The starting design is a nanobody directed at a Co-chaperone DjlA N-terminal domain-containing protein from Pirellulaceae. All structures and binding effects here are computed estimates that only experiments could confirm.

Target: MNYLDELRGIVLADRKITPSEVTLIERYLVADKTLDLDDVKFLVELMKAADEVCPEFDAILFPCVRSVILEDGQVTTDECLVLMELLCSGDEIRQSERNLIDSIFQQIKSPSPEFVRLYNAVFGAACSVN

Starting binder: DVQLVESGGGLVQPGGSLRLSCAASESISNNDIMAWYRQGPGEQRELVAVIFGGDFTLYADSVKGRFTISRDNAKNMVYLLMSNLRPEDTAVYYCNRSSRGPWGQGTQVTVSS

The two are predicted to dock like this:
């Protein structure tokens, strides 16, 4: 995809995601296409590669993640892997990321066993007696 | 700043097995998301296996049933047991605690046929 390569180059030229670059990314995401897991992977890739990410990035990232994951009514293994890449993008899982996982869990009708295990790992809801 | 050193790679025949090791310079705990990635020739780095919490593991479909991630927090070690290896598993394998953090040098796995 030439659009993704060009946008990646523009956004990461200074290794920052700035509010103006968020606007560019948002325009790409809404341009006459259905959001899919590759779009989520692209956003996560940008976040992982940048040294600084403005707060506005979450405002496009999290709705995109929710839209893609909730579209099919369950969380696939590939989607769980992308969620784990998002969660390990920093040293610790951010509270906003925990809120995202919780919001997906509350809205999804029939969570896969893998997603239930992911949810329980993030929140420690399963009691560990070991 | 945590150092992660991968080892255990090598040349193996199809159907063979290898165990990769990842040594961390600092304590690791169940709160850490530990992962193995791989990058084949001309490919992007891809997530292969994840371990998190007490017993949460997750695998890419391409390796599920053949690879096993594990860790020993007391020794600060993460492992990837690879079995029934195929030529398409040929890659540099990386261990990572944070996908933003510095990547190690990795360990080369070559499955020759």
């Amino acid at each position: 995809m030439n659009y993704l390569d060009e946008l990646r180059g523009i956004v990461l030229a200074d290794r920052k995601i700035t509010p103006s670059e968020v606007t560019l990314i948002e325009r790409y995401l809404v341009a006459d296409k259905t959001l899919d897991l590759d779009d989520v992977k692209f956003l996560v890739e940008l976040m992982k590669a940048a040294d600084e990410v403005c707060p506005e990035f979450d405002a496009i990232l999290f709705p995109c993640v929710r839209s893609v994951i909730l579209e099919d009514g369950q969380v696939t293994t590939d989607e769980c892997l992308v969620l784990m890449e998002l969660l390990c993008s920093g040293d610790e899982i951010r509270q906003s990321e925990r809120n995202l996982i919780d919001s997906i869990f509350q809205q999804i009708k029939s969570p896969s066993p893998e997603f239930v295990r992911l949810y329980n790992a993030v929140f420690g809801a399963a009691c560990s007696v070991n | 700043d945590v150092q992660l050193v991968e080892s255990g790679g090598g040349l193996v025949q199809p159907g063979g097995s290898l165990r990769l090791s990842c040594a961390a310079s600092e304590s690791i705990s169940n709160n850490d998301i530990m992962a193995w990635y791989r990058q084949g020739p001309g490919e992007q780095r891809e997530l292969v296996a994840v371990i998190f919490g007490g017993d949460f593991t997750l695998y890419a479909d391409s390796v599920k049933g053949r690879f096993t991630i594990s860790r020993d927090n007391a020794k600060n070690m993460v492992y990837l047991l690879m079995s029934n290896l195929r030529p398409e598993d040929t890659a540099v394998y990386y261990c990572n605690r944070s996908s933003r953090g510095p990547w190690g040098q990795g360990t080369q796995v070559t499955v020759s046929s």

Numbering is sequential along each chain, with no antibody scheme. The binder lies across a largely helical surface, where its I33 (CDR1) and V50, F52 and F56 (CDR2) gather around target M84. Binder L47 (framework) and L58 (CDR2) flank target L81, while S99 and R100 (CDR3) reach target K48 and the backbone of C88 and S89. This design is the first baseline.

## Variant 1: I33K+G54V+S98G

Binder I33 rests against target M84, L87, C88 and I93. G54 in CDR2 has no stable contact, and S98 in CDR3 grazes target C88 through D91.

For this combination, predicted binding is much lower, with no reliable pose. Putting a charged lysine into a hydrophobic patch is a plausible cause, though the other mutations may contribute.

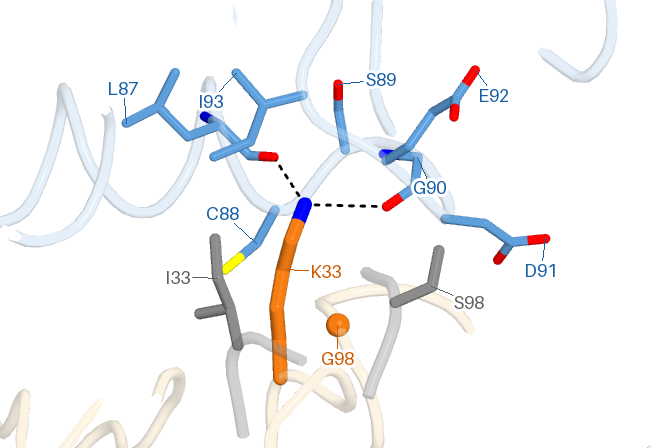
I33K and S98G near target L87 through I93, with old side chains gray, new ones orange and target residues blue. Here and below, any dashes link polar atoms that lie close in one sampled model; some don't hold up in repeat predictions, and the text doesn't count them.

## Variant 2: G54A+F56L+R100K

Binder G54 has no lasting partner, and F56 lies on target M84, R117, L118 and A121. R100 leans on target K48 and S89 and hydrogen-bonds to the S89 backbone.

The binder is now predicted to bind more readily, and all three mutations enter the baseline. K100 adds hydrogen bonds to the target backbone at M47 and A50, suggesting that its compact amine fits well among the carbonyls. L56 trades target A121 for E114, and A54 makes no regular contact. Binder D55 settles against target R117, while two links disappear: binder T57's backbone hydrogen bond to R117 and binder K64's salt bridge to E114. This variant alone cannot apportion the credit.

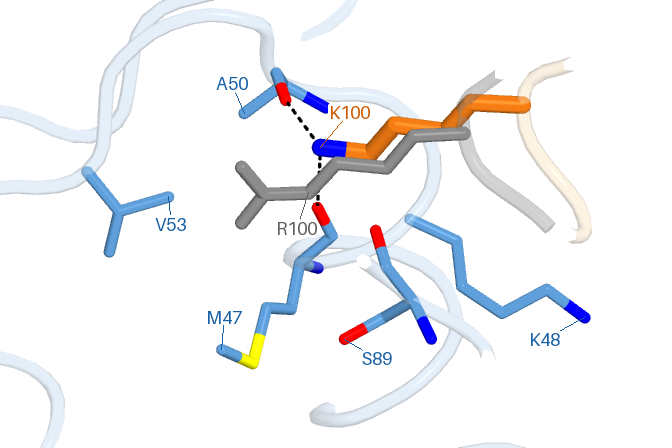
R100K beside target M47, K48, A50 and S89.

## Variant 3: D55L+L58P+S99F

Binder D55 forms a salt bridge with target R117, and L58 covers target C80, L81, M84 and E114. S99 touches target K48 and shares a backbone hydrogen bond with C88.

Probably, these mutations leave the binder holding far less tightly, and no dependable pose emerges. Leucine cannot form the salt bridge, proline may distort the strand, and phenylalanine may crowd the serine's site. The baseline stands.

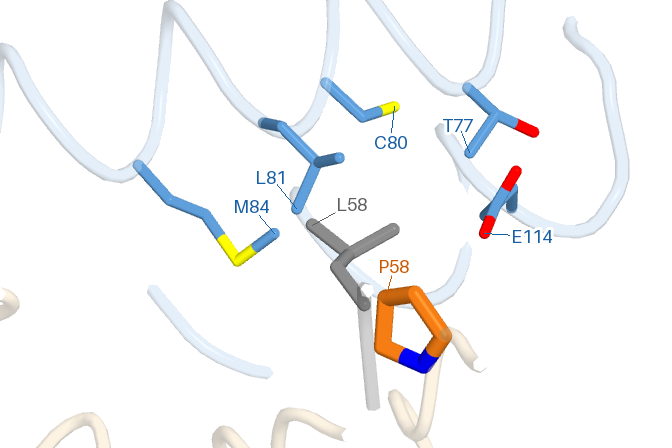
L58P among target T77, C80, L81, M84 and E114.

## Variant 4: D55P+L58Y+S99Y

The same binder positions change: D55 at target R117, L58 on the C80 and L81 patch, and S99 by K48 and C88.

In silico, this set should sharply lower affinity, and the binding mode is uncertain. The charge pair is again removed, and the tyrosines may be too bulky, but the effects cannot be separated.

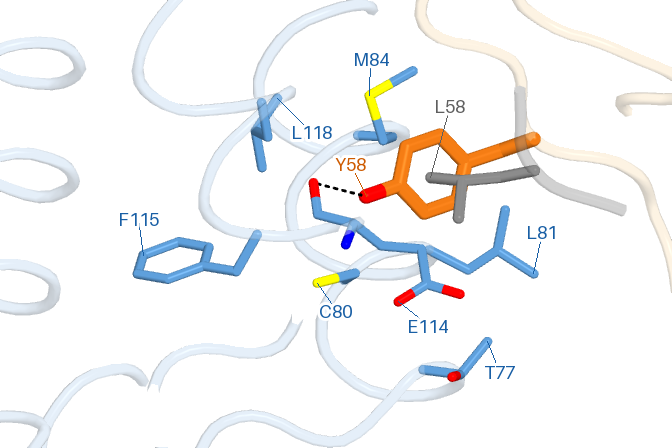
L58Y with target C80, L81, M84, E114 and L118.

## Variant 5: V50I+L58R+S98L

Binder V50 touches target M84, L58 sits on the adjoining patch, and S98 brushes target C88, G90 and D91.

The prediction flags a large affinity loss, without a credible pose. Arginine may be a poor match for the nonpolar surface of target C80 and L81, and the other two mutations add bulk where room may be short.

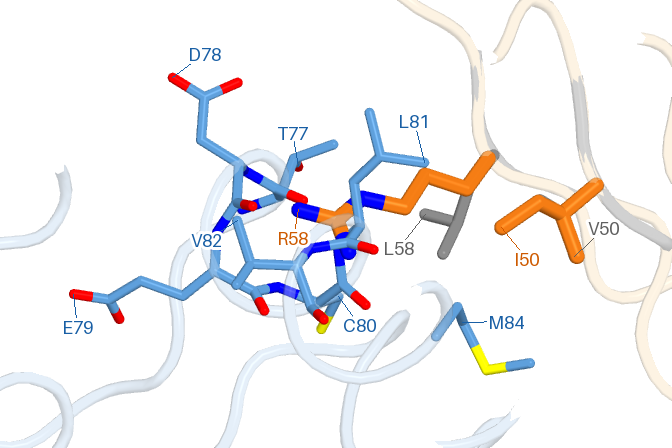
L58R and V50I laid onto the baseline pose, near target C80, L81 and M84.

## Variant 6: L56F

Binder L56, which contacts target M84, E114, R117 and L118, reverts to phenylalanine.

For L56F, computed binding is lower. The ring regains target A121 and binder T57 recovers its hydrogen bond to R117, but F56 gives up E114 and binder D55 stops packing against R117. Leucine may allow a better arrangement around that arginine. This single reversion supports a share for F56L in variant 2's predicted gain, and L56 stays.

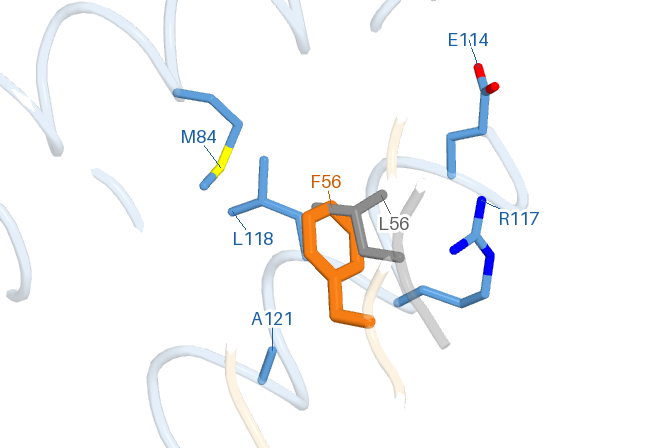
L56F against target M84, E114, R117, L118 and A121.

## Variant 7: N31I+L56I+K100D

Binder N31 in CDR1 has no consistent partner, and L56 lies against the target helix bearing R117. K100 hydrogen-bonds to the target backbone at M47, A50 and S89.

This binder is expected to bind far less readily and cannot be placed with confidence. Aspartate is short, negative and unable to donate hydrogen bonds to carbonyls, which makes it a suspect, though isoleucine's different shape could also matter.

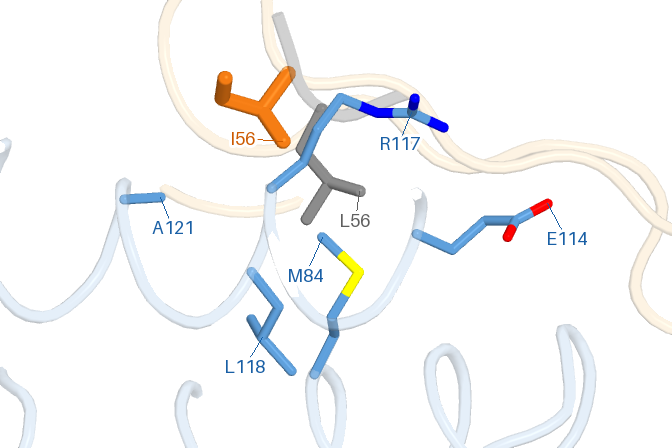
L56I near target M84, E114, R117, L118 and A121.

## Variant 8: K100S

Only binder K100 changes, a residue that lies along target K48 and S89 while making those backbone hydrogen bonds.

K100S probably leaves the binder attached much less tightly, with no trustworthy pose. Serine can donate a hydrogen bond but has neither lysine's reach nor its charge, so a long, positive side chain seems important here.

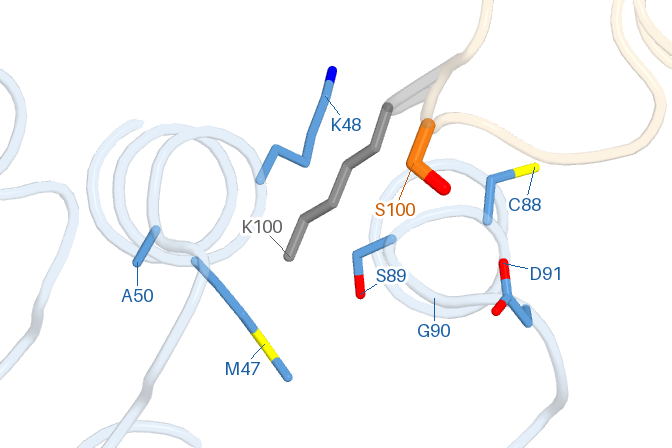
K100S laid onto the baseline pose, near target M47, K48, A50 and S89.

## Variant 9: N30H

Binder N30 in CDR1 makes no persistent contact with the target.

In silico, N30H should leave affinity about the same. Histidine finds no regular partner either, so this position appears peripheral. The baseline keeps N30.

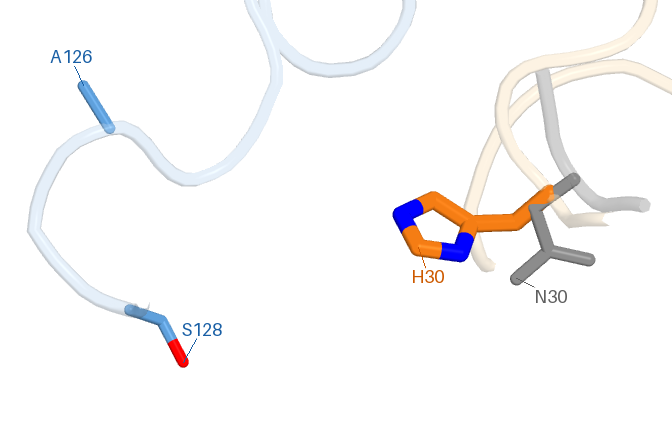
N30H with target A126 and S128.

## Variant 10: G53L+S99L+K100S

Binder G53 in CDR2 skims target A121. S99 and K100 hold CDR3 against target K48 and the backbone around C88 and S89.

The calculation flags an affinity loss, and the binder adopts a different pose. L53 contacts target I93, A121 and V122, L99 moves onto L81 and E85, and S100 only grazes K48. The new hydrophobic contacts may explain why the drop is milder than for K100S alone, but they apparently cannot replace the CDR3 hydrogen bonds. The baseline is unchanged.

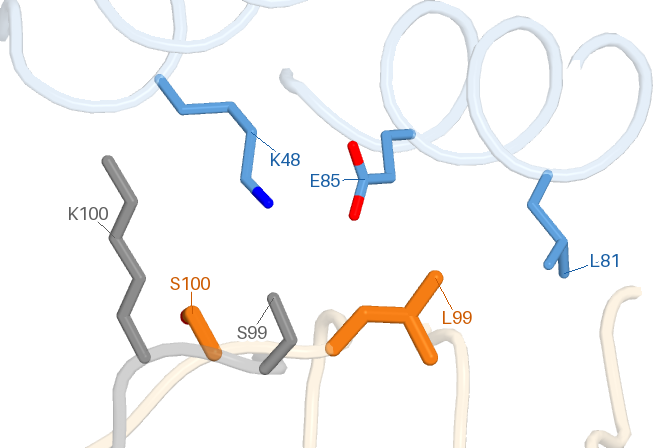
K100S and S99L near target K48, L81 and E85, with the baseline laid onto the variant's pose.

## Variant 11: I33P

Binder I33 sits against target M84, L87, C88 and I93.

For I33P, predicted binding is higher, and the mutation joins the baseline. Proline keeps only M84 and C88, and binder L56 also loses M84. However, binder S99 now packs against target C88 and hydrogen-bonds to the E85 backbone. The smaller, rigid residue may stiffen CDR1 or let CDR3 seat more closely, while remaining nonpolar.

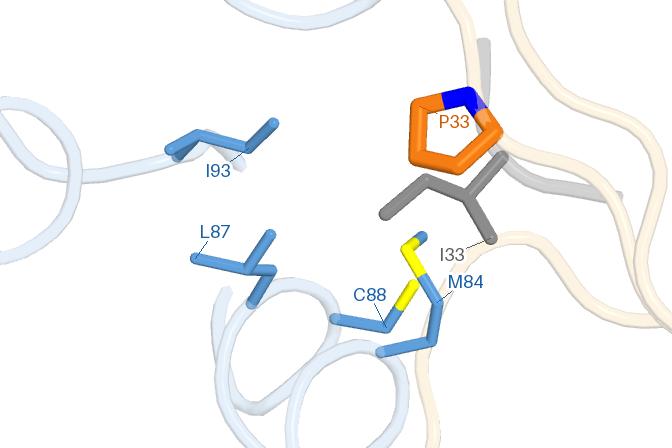
I33P beside target M84, L87, C88 and I93.

## Variant 12: S99D

Binder S99 nestles among target K48, E85 and C88, hydrogen-bonding to the backbone of the last two.

With S99D, the binder is modelled to bind far less readily and has no convincing pose. Although target K48 is close, aspartate would bring negative charge beside E85 and remove the hydroxyl donor. A small, neutral donor seems to suit this site, consistent with the earlier variants carrying larger residues here.

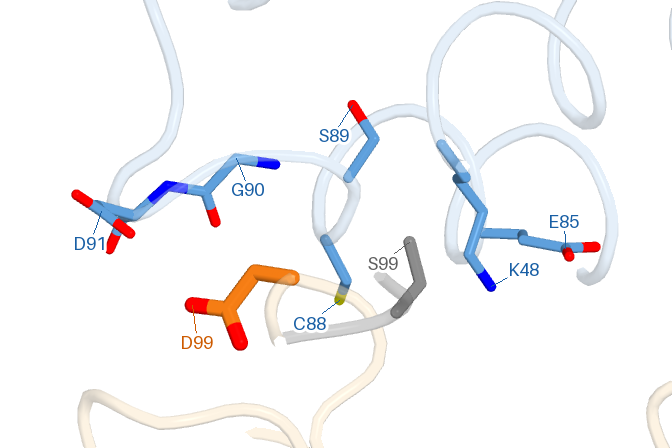
S99D near target K48, E85, C88 and S89.

## Variant 13: N31F+V50I+F52I

Binder N31 has no fixed partner, V50 touches target M84, and F52 spans target M84, I93, A121 and V122.

These mutations probably weaken binding greatly, leaving the pose unresolved. Isoleucine may not fill the space of the F52 ring. V50I also appeared in variant 5, but neither variant isolates it.

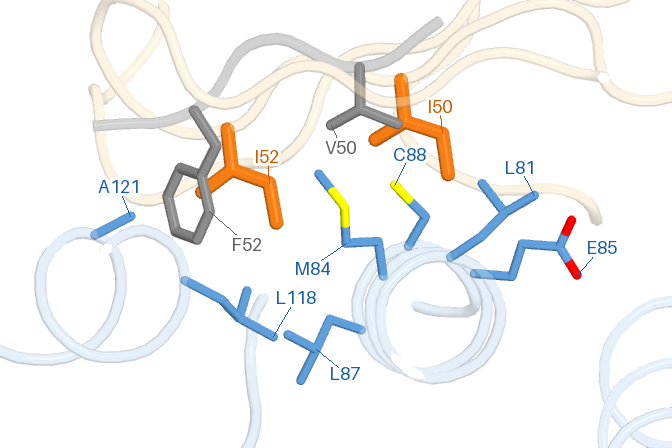
F52I and V50I near target L81, M84, L87, L118 and A121.

## Variant 14: S29A+L56G+K100D

Binder S29 in CDR1 has no sustained contact. L56 rests on target E114, R117 and L118, and K100 bonds to the target backbone at M47 and A50.

In silico, this trio should cut affinity severely, and no firm pose is found. Glycine removes the leucine's packing and aspartate reverses the lysine's charge, so two separate anchors are likely disrupted.

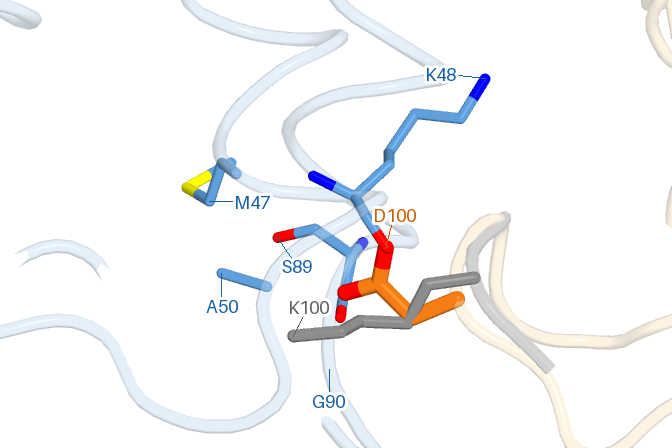
K100D laid onto the baseline pose, near target M47, K48, A50 and S89.

## Variant 15: L56I

Binder L56, on target E114, R117 and L118, is exchanged for its isomer.

The prediction flags a large affinity loss, with no reliable pose. The contacts do not show why, but isoleucine branches closer to the backbone and may strain CDR2 or fit the helix poorly. Since phenylalanine also fared worse, shape appears to matter beyond hydrophobicity. L56I may also have contributed to variant 7's result.

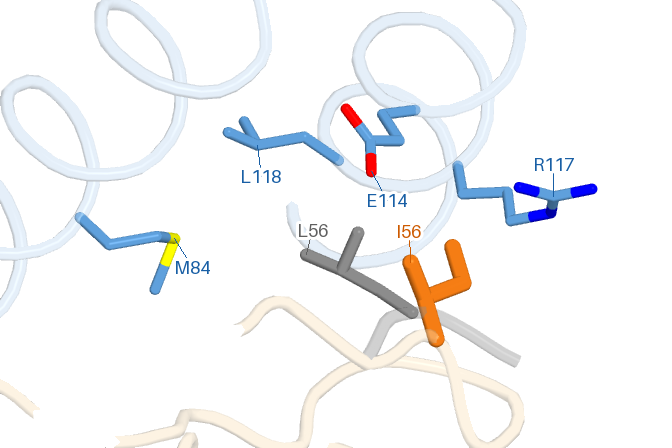
L56I laid onto the baseline pose, near target M84, E114, R117 and L118.

## Final design and what the target wants

The best design is variant 11, carrying I33P+G54A+F56L+R100K. It is predicted to bind far better than the start, with a confidently modelled interface.

Final binder: DVQLVESGGGLVQPGGSLRLSCAASESISNNDPMAWYRQGPGEQRELVAVIFGADLTLYADSVKGRFTISRDNAKNMVYLLMSNLRPEDTAVYYCNRSSKGPWGQGTQVTVSS

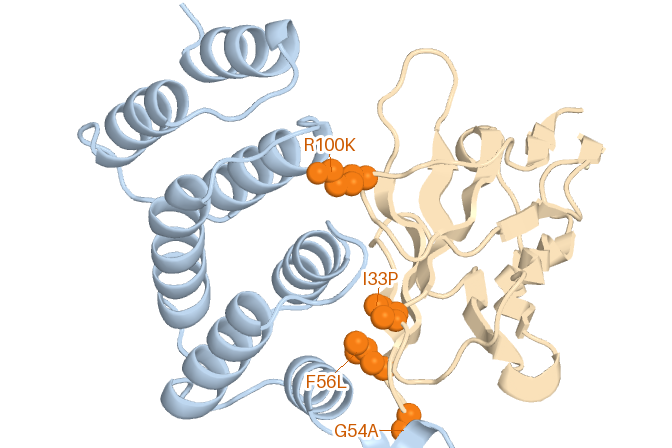
The final complex, with the target pale blue, the binder pale orange and the mutated side chains as orange spheres.

The predictions favor a closely fitted hydrophobic center. Binder P33, V50 and F52 surround target M84, while binder L47 and L58 cover target L81. Proline is preferred to isoleucine at 33, and leucine to both phenylalanine and isoleucine at 56, where binder D55 sits alongside and pairs with target R117.

In CDR3, they favor hydrogen bonds to the target's backbone. Binder R97 reaches target D91, S98 reaches C88, S99 reaches E85 and C88, and K100 reaches M47 and A50. Position 99 appears to need a small, neutral donor, and position 100 a long, positive side chain.

Single mutations argue against aspartate at binder position 99, serine at 100 and reshaping L56. Combined mutations caution, less decisively, against charge in the hydrophobic center, extra bulk at 58 or 99, and loss of the F52 ring or the D55 salt bridge.